# A Nanobody Against Adenosylmethionine Decarboxylase

The target is adenosylmethionine decarboxylase: MNTEQAHGKHIFLDFTGYEPQVENDGQWMLDVLEQAVEQSDARNVHAHAVQFDGSVSPVGFAAVVLLDESHVSAHCYSDKGWLAIDCFTCGDSDPAVIADFIQNHLEATMPHLILKRRTVENRFFHDGV

The starting nanobody, numbered sequentially along its chain, is: EVQLVESGGRLVRTGGSLRLSCAASGYTDKLVFFGWFRQAPGKEREVVAAIYGGSGKSWYADSVKGRFTISRDNAKNTVYLQMNSLKPEDTAVYYCARSKYFPILGSLEKSADYWGQGTQVTVSS

The two are predicted to dock like this:
């Protein structure tokens, strides 16, 4: 009998071939993340994006949507075309709804985008109630 | 403000062809999706086809692949649905819609920002 349980699920998406669609691609990506959350049962609590111009941090962006219990995030090295996305939800929310929305939208809008990895991991491992 | 107006719906016989048009007016961003949707009596609205303005790439529901073709004329701001080999099962009100986001699920209402009023297509035996 297995007594270890998990209360969360995390989906990781790694892409190459990312190309900015607009000048402020950090905010553009944040808008995609927020819409993906809107398609799901997860609740958006706070959202923020930071654009990097290369002066201190490499050119790119960071974007995050905080959920009640977890998050959805994107980090990008825009000059290399590298994009990493986290879709982490807890309880009854299914992160695949969020990850599928993001992956399908990005692949539909970016002709050279390549999904290198899609990984699923259980989170909040515990010994039961 | 974007407005979408469908036209071309009518009665046709099984095996016939029909072309629907969706005229877009107002400011229209090129980096958007246009889709054709249909709703048969007593059924939920379903996606039929979609096209991305940026690349021209198109997607089709399995039930219409090989029979229907979506296209866009950028000069006229018009999206078309060419329907060939029509079947009685294709009878529905057909709607044009616009979305900033790819229509992943059957529930498009969360992602579409503009809808047309619909045009009736009836396929008789």
């Amino acid at each position: 009998m297995n007594t270890e349980q998990a209360h969360g699920k995390h989906i990781f998406l790694d892409f190459t071939g990312y190309e900015p669609q607009v000048e402020n691609d950090g905010q553009w990506m944040l808008d995609v993340l927020e819409q993906a959350v809107e398609q799901s049962d997860a609740r958006n609590v706070h959202a923020h994006a930071v654009q990097f111009d290369g002066s201190v941090s490499p050119v790119g962006f960071a974007a995050v949507v905080l959920l009640d219990e977890s998050h959805v995030s994107a980090h990008c090295y825009s000059d290399k075309g590298w994009l990493a996305i986290d879709c982490f939800t807890c309880g009854d929310s299914d992160p695949a709804v969020i990850a599928d929305f993001i992956q399908n939208h990005l692949e539909a809008t970016m002709p050279h985008l390549i999904l290198k990895r899609r990984t699923v991991e259980n989170r909040f491992f515990h010994d039961g109630v | 403000e974007v407005q979408l107006v469908e036209s071309g719906g009518r009665l046709v016989r099984t095996g016939g062809s029909l072309r629907l048009s969706c005229a877009a007016s107002g400011y229209t961003d090129k980096l958007v999706f246009f889709g054709w949707f249909r709703q048969a009596p007593g059924k939920e609205r379903e996606v039929v086809a979609a096209i991305y303005g940026g690349s021209g790439k198109s997607w089709y529901a399995d039930s219409v692949k090989g029979r229907f073709t979506i296209s866009r004329d950028n000069a006229k701001n018009t999206v078309y649905l060419q329907m060939n080999s029509l079947k009685p099962e294709d009878t529905a009100v057909y709607y044009c819609a616009r979305s900033k986001y790819f229509p992943i699920l059957g529930s498009l209402e969360k992602s579409a920002d503009y809808w047309g009023q619909g045009t009736q297509v009836t396929v008789s035996s």

All structures and binding effects described here are computed, and none has been measured.

## The aromatic residues of CDR1 and CDR3

Problem: The binder's Phe33, in CDR1, rests against His105, Ala108 and Thr109 on a target helix. What happens when F33Y adds a hydroxyl to its ring?

Solution: Predicted affinity decreases sharply, and the mutant has no reliable placement on the target. The ring tip may lack room for a hydroxyl, or a partner to hydrogen-bond with it. The starting design remains the template, the best design so far, on which each mutant is built.

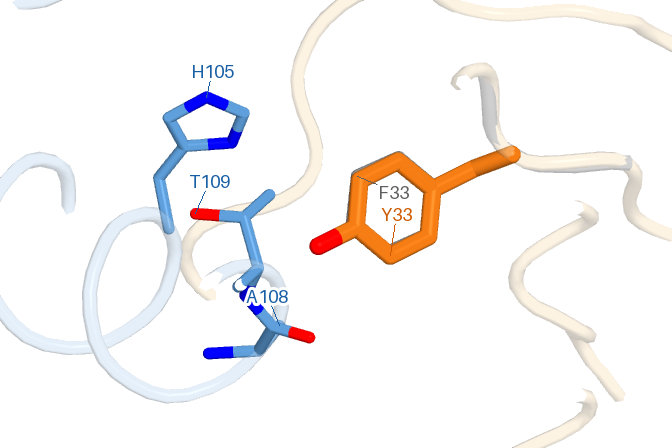
F33Y, with the old side chain in gray, the new one in orange, and target residues His105, Ala108 and Thr109 in blue. Only one of the repeated predictions is pictured each time, with dashes for its possible hydrogen bonds; the text counts only contacts that most of the models share.

Problem: In CDR3, the binder's Tyr101 lies against the target's Val32, Gln35, Phe101 and His105. How does Y101N, which substitutes a short amide, fare?

Solution: This change is expected to hurt badly, and no convincing complex forms in the model. Tyrosine spans helical residues far apart in the target's sequence, and asparagine probably offers too little surface to do the same.

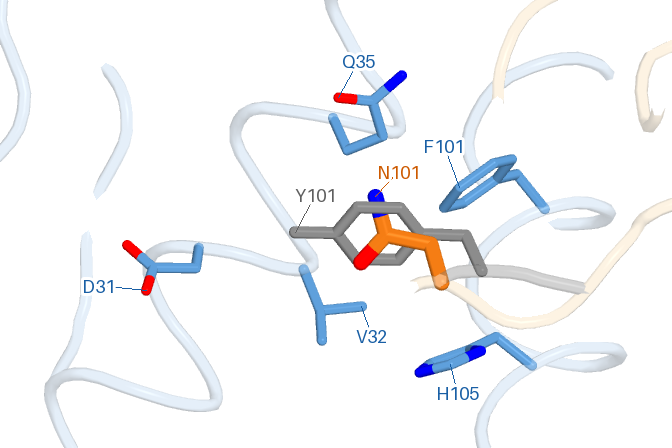
Y101N beside target residues Val32, Gln35, Phe101 and His105.

Problem: Y101A puts a methyl group where that tyrosine meets the target's Val32, Gln35, Phe101 and His105. What does a small nonpolar residue do here?

Solution: Predicted affinity again falls far below the template's, with no dependable binding mode. Since polar and nonpolar replacements fare alike, the missing ring is the likely cause.

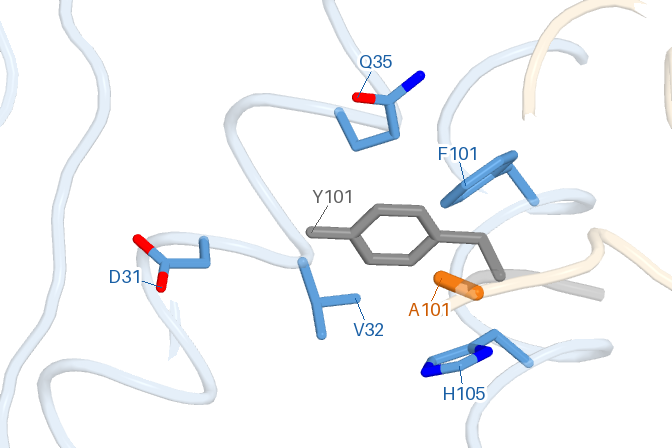
Y101A with the target's Val32, Gln35, Phe101 and His105.

## Along the CDR3 loop

Problem: The binder's Gly106 makes no steady contact with the target. What follows when G106E gives it a negatively charged side chain?

Solution: Predicted affinity increases, and this mutant becomes the template. Glu106 makes no steady contact either, but the interface shifts nearby. The binder's Phe102 gains a backbone-to-backbone hydrogen bond with target His105, while the binder's Pro103 now rests on target Phe101 and hydrogen-bonds through its backbone to target Asn104.

In exchange, Phe102 stops packing against target Asn104, and the binder's Lys110 loses its backbone hydrogen bond to target Gln35 and its contact with target Gln39. The benefit seems indirect: glutamate allows fewer backbone shapes than glycine and may steer the loop toward a better fit.

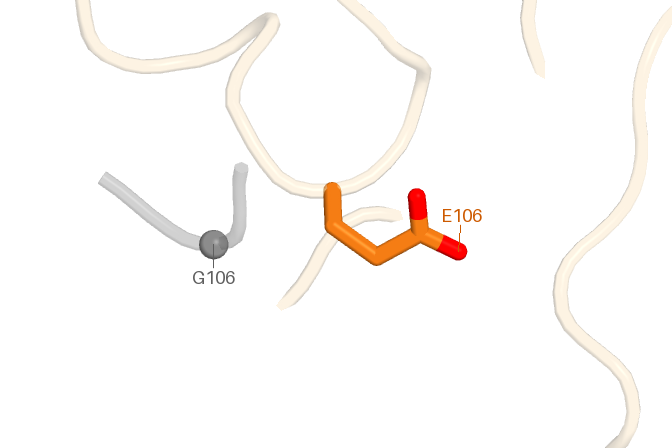
G106E, with no target residue close enough to be drawn.

Problem: In the new template, the binder's Tyr101 still touches target Val32, Gln35, Phe101 and His105. What is the effect of Y101V, with its branched, hydrophobic side chain?

Solution: A large decrease in predicted affinity follows, and the mutant cannot be placed with confidence. Hydrophobicity alone appears insufficient without the reach and flat face of a ring.

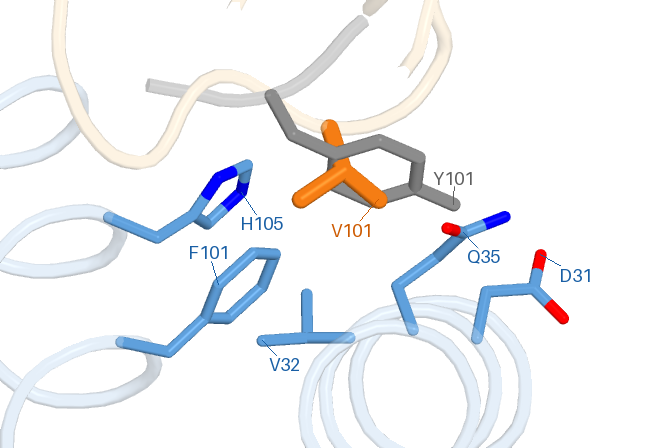
Y101V near Val32, Gln35, Phe101 and His105 of the target.

Problem: The binder's Phe102 packs against target Ala108, and its backbone hydrogen-bonds to target His105. How does the design respond to F102Y, which keeps the ring and adds a hydroxyl?

Solution: The change is expected to hurt greatly, leaving no trustworthy model of the complex. Burying a hydroxyl costs its interactions with water, and the surface around target Ala108 may offer nothing in return.

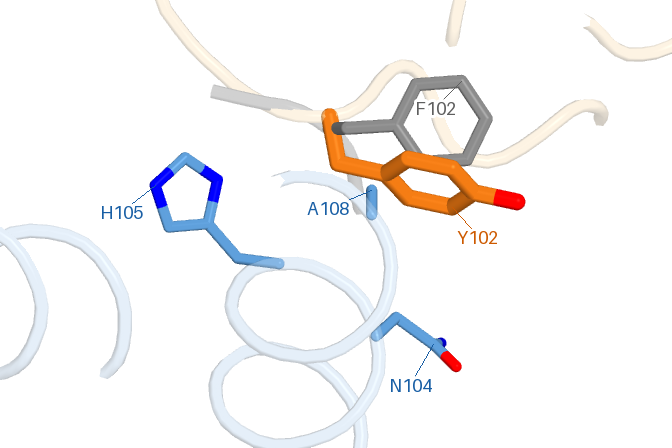
F102Y alongside target residues Asn104, His105 and Ala108.

Problem: F102S places a small polar residue at the same position, where phenylalanine contacts target His105 and Ala108. Which way does the prediction move?

Solution: Predicted affinity decreases steeply, and the binding mode becomes uncertain. Serine has the same backbone atoms, but the ring's packing probably holds them in place for hydrogen bonding. Together with F102Y, this suggests a need for bulk that is strictly nonpolar.

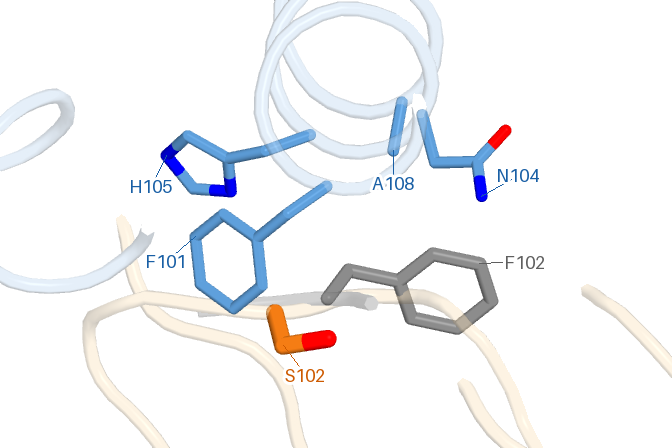
F102S with the target's Phe101, Asn104, His105 and Ala108.

Problem: The binder's Pro103 sits on target Phe101 and makes a backbone hydrogen bond to target Asn104. What does P103R, introducing a long cationic side chain, do?

Solution: It is expected to hurt severely, and the model finds no reliable fit. Proline both restricts the backbone and packs well against aromatic rings, so arginine may disturb the loop's shape as well as this contact.

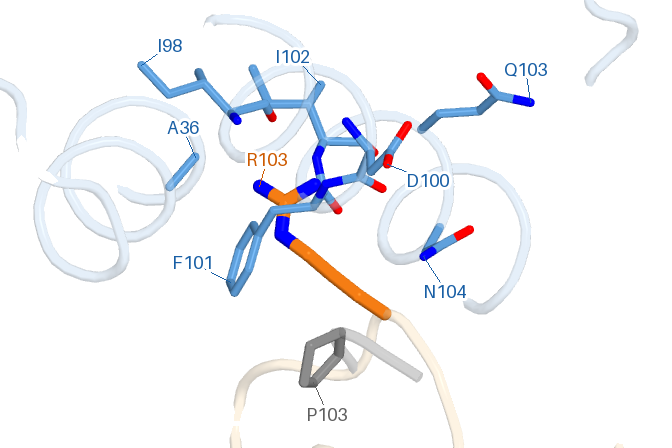
P103R among target residues including Asp100, Phe101 and Asn104.

## The aromatic residues across the three loops

Problem: In the template, Tyr52 of the binder's CDR2 leans on target Thr109 and hydrogen-bonds to Gln21 in a target loop. How does Y52N, a shorter hydrogen-bonding residue, compare?

Solution: Predicted affinity is far lower, with no well-defined complex. Asparagine probably cannot reach as far as the tyrosine hydroxyl or replace the ring's packing.

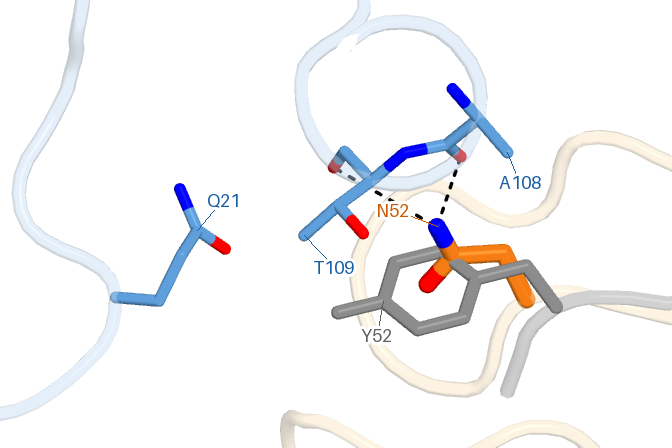
Y52N beside target residues Gln21, Ala108 and Thr109.

Problem: Y101Q replaces the binder tyrosine that touches target Val32, Gln35, Phe101 and His105 with an amide one carbon longer than asparagine. What results?

Solution: The mutant loses much of its predicted affinity, and its position on the target is unresolved. Extra length apparently does not make up for a broad aromatic surface.

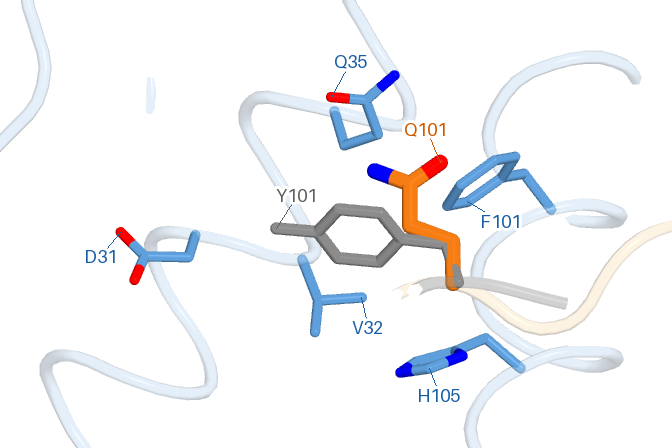
Y101Q with target residues Val32, Gln35, Phe101 and His105.

Problem: Y101A is now made on the template carrying Glu106, removing the ring that meets target Val32, Gln35, Phe101 and His105. How does it fare in this setting?

Solution: As before, it is expected to hurt a great deal, and no credible binding mode emerges. Whatever Glu106 contributes, the interface still seems to depend on the binder's Tyr101.

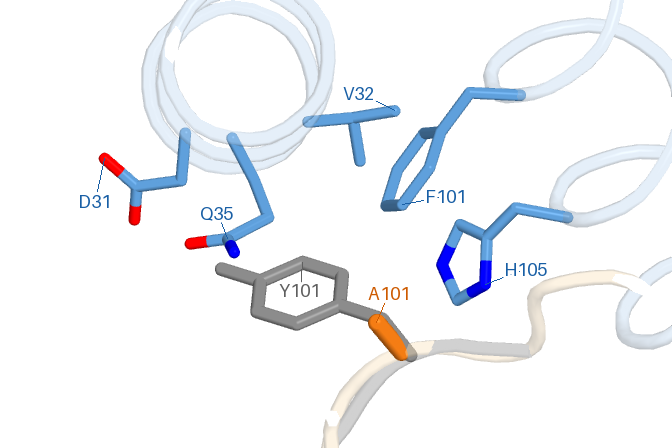
Y101A in the Glu106 template, near target Val32, Gln35, Phe101 and His105.

Problem: What about Y101K, which offers a long, positively charged chain in place of the ring lying against target Val32, Gln35, Phe101 and His105?

Solution: Predicted affinity decreases heavily. The target's acidic Asp31 is nearby, but without a dependable complex there is no evidence of a salt bridge. Like asparagine, alanine, valine and glutamine, lysine lacks the ring that this site appears to need.

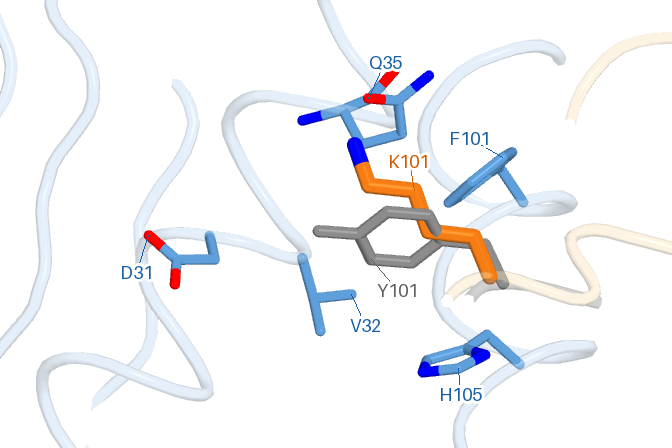
Y101K with the target's Asp31, Val32, Gln35, Phe101 and His105.

Problem: The binder's Phe33 covers target His105, Ala108 and Thr109. What happens with F33L, which is hydrophobic but not aromatic?

Solution: A large loss of affinity is predicted, and the mutant has no settled placement. Smaller, branched leucine may cover the helix less well than a flat ring. Given the F33Y result, the site seems sensitive to exact shape.

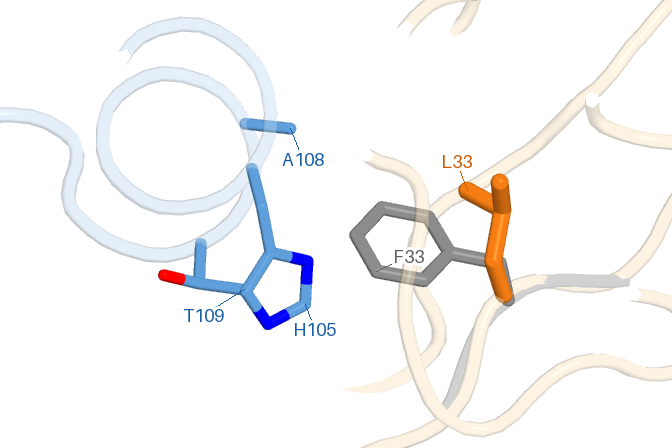
F33L next to target residues His105, Ala108 and Thr109.

Problem: F33P exchanges that same phenyl group, in contact with target His105, Ala108 and Thr109, for a ring closed onto the backbone. What is its effect?

Solution: This too is expected to hurt badly, with no convincing fit to the target. Proline removes both the aromatic surface and the backbone NH, so it may distort the end of CDR1 as well as lose packing.

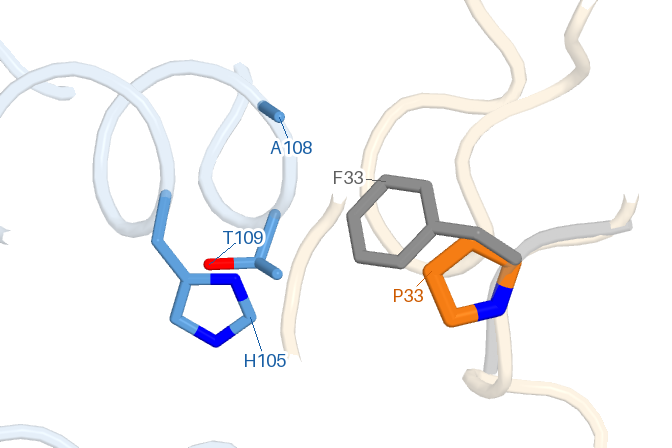
F33P with His105, Ala108 and Thr109 of the target.

## The middle of CDR3

Problem: The binder's Pro103 contacts target Phe101, with its backbone hydrogen-bonded to target Asn104. How does P103K, a flexible cation slimmer than arginine, perform?

Solution: Predicted affinity drops sharply, and the complex cannot be modelled reliably. Losing proline's compact, rigid shape could explain both mutants here, though an unwelcome positive charge would fit them equally well.

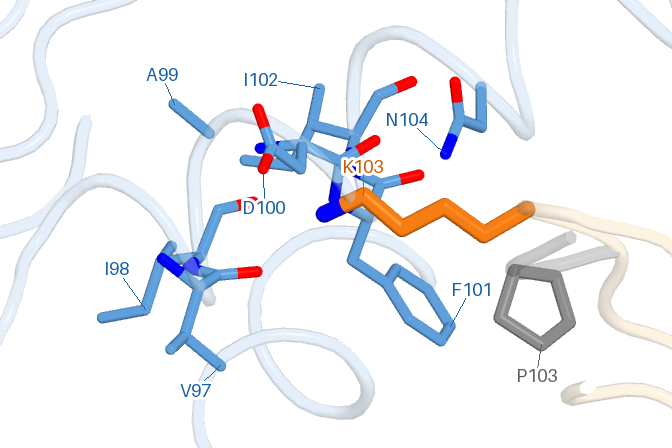
P103K among target residues including Asp100, Phe101 and Asn104.

Problem: In the template, the binder's Ile104 only grazes the target's Asn104. What happens when I104G removes its side chain?

Solution: The change is expected to help, and it joins G106E in the template. Gly104 likewise makes only marginal contact with target Asn104, but in CDR2 the binder's Lys57 gains a hydrogen bond to the backbone of target Glu107. Less bulk or greater backbone freedom may let the nanobody settle more favorably on the helix.

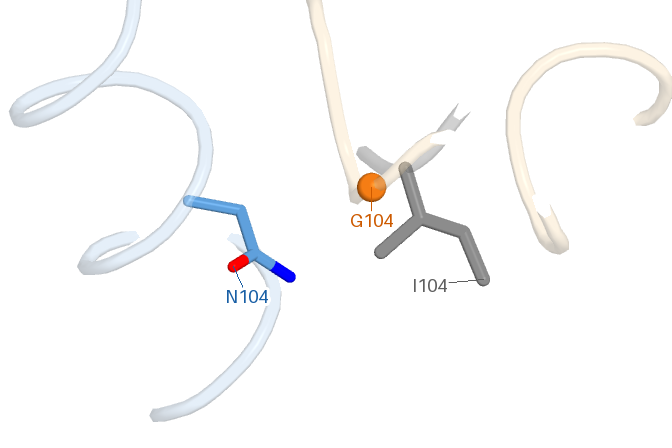
I104G beside the target's Asn104.

Problem: The binder's Gly104 just brushes target Asn104. What does adding a methyl group with G104A do?

Solution: Predicted affinity decreases, so the template keeps glycine. Ala104 has the same faint contact with target Asn104, which leaves the result unexplained by contacts. Because glycine outranks both alanine and isoleucine, the loop may prefer a backbone shape that a side chain hinders.

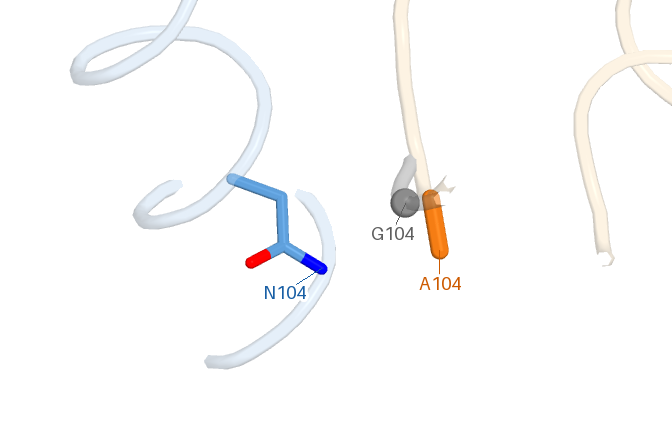
G104A beside the target's Asn104.

## The whole interface

The best design carries G106E and I104G, and its predicted affinity is far higher than that of the starting nanobody.

Its sequence is: EVQLVESGGRLVRTGGSLRLSCAASGYTDKLVFFGWFRQAPGKEREVVAAIYGGSGKSWYADSVKGRFTISRDNAKNTVYLQMNSLKPEDTAVYYCARSKYFPGLESLEKSADYWGQGTQVTVSS

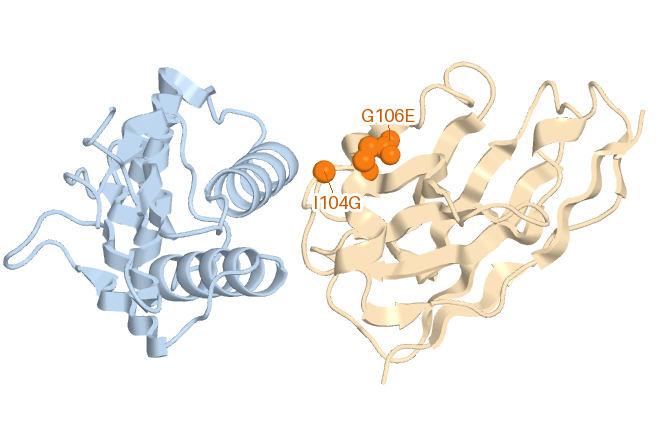
The final complex, with the target in pale blue, the binder in pale orange, and the side chains that differ from the start as orange spheres.

What does this target want from a binder? The predictions favor aromatic side chains laid across its helices. The binder's Tyr101 spans target Val32, Gln35, Phe101 and His105. Its Phe33 covers target His105, Ala108 and Thr109, and its Phe102 packs against target Ala108 while hydrogen-bonding through the backbone to target His105. A compact proline at binder position 103 meets target Phe101 and Asn104.

From CDR2, Tyr52 supplies a ring against target Thr109. The binder's Trp59 touches target Ala108 and its Lys57 bonds to the backbone of target Glu107, although no mutant tests either position.

Where CDR3 makes little direct contact, the predictions favor glycine at 104 and glutamate at 106, probably for their influence on loop shape. They argue against nonaromatic replacements at binder positions 33, 52, 101 and 102, an added hydroxyl on Phe33 or Phe102, and long cationic side chains in place of Pro103.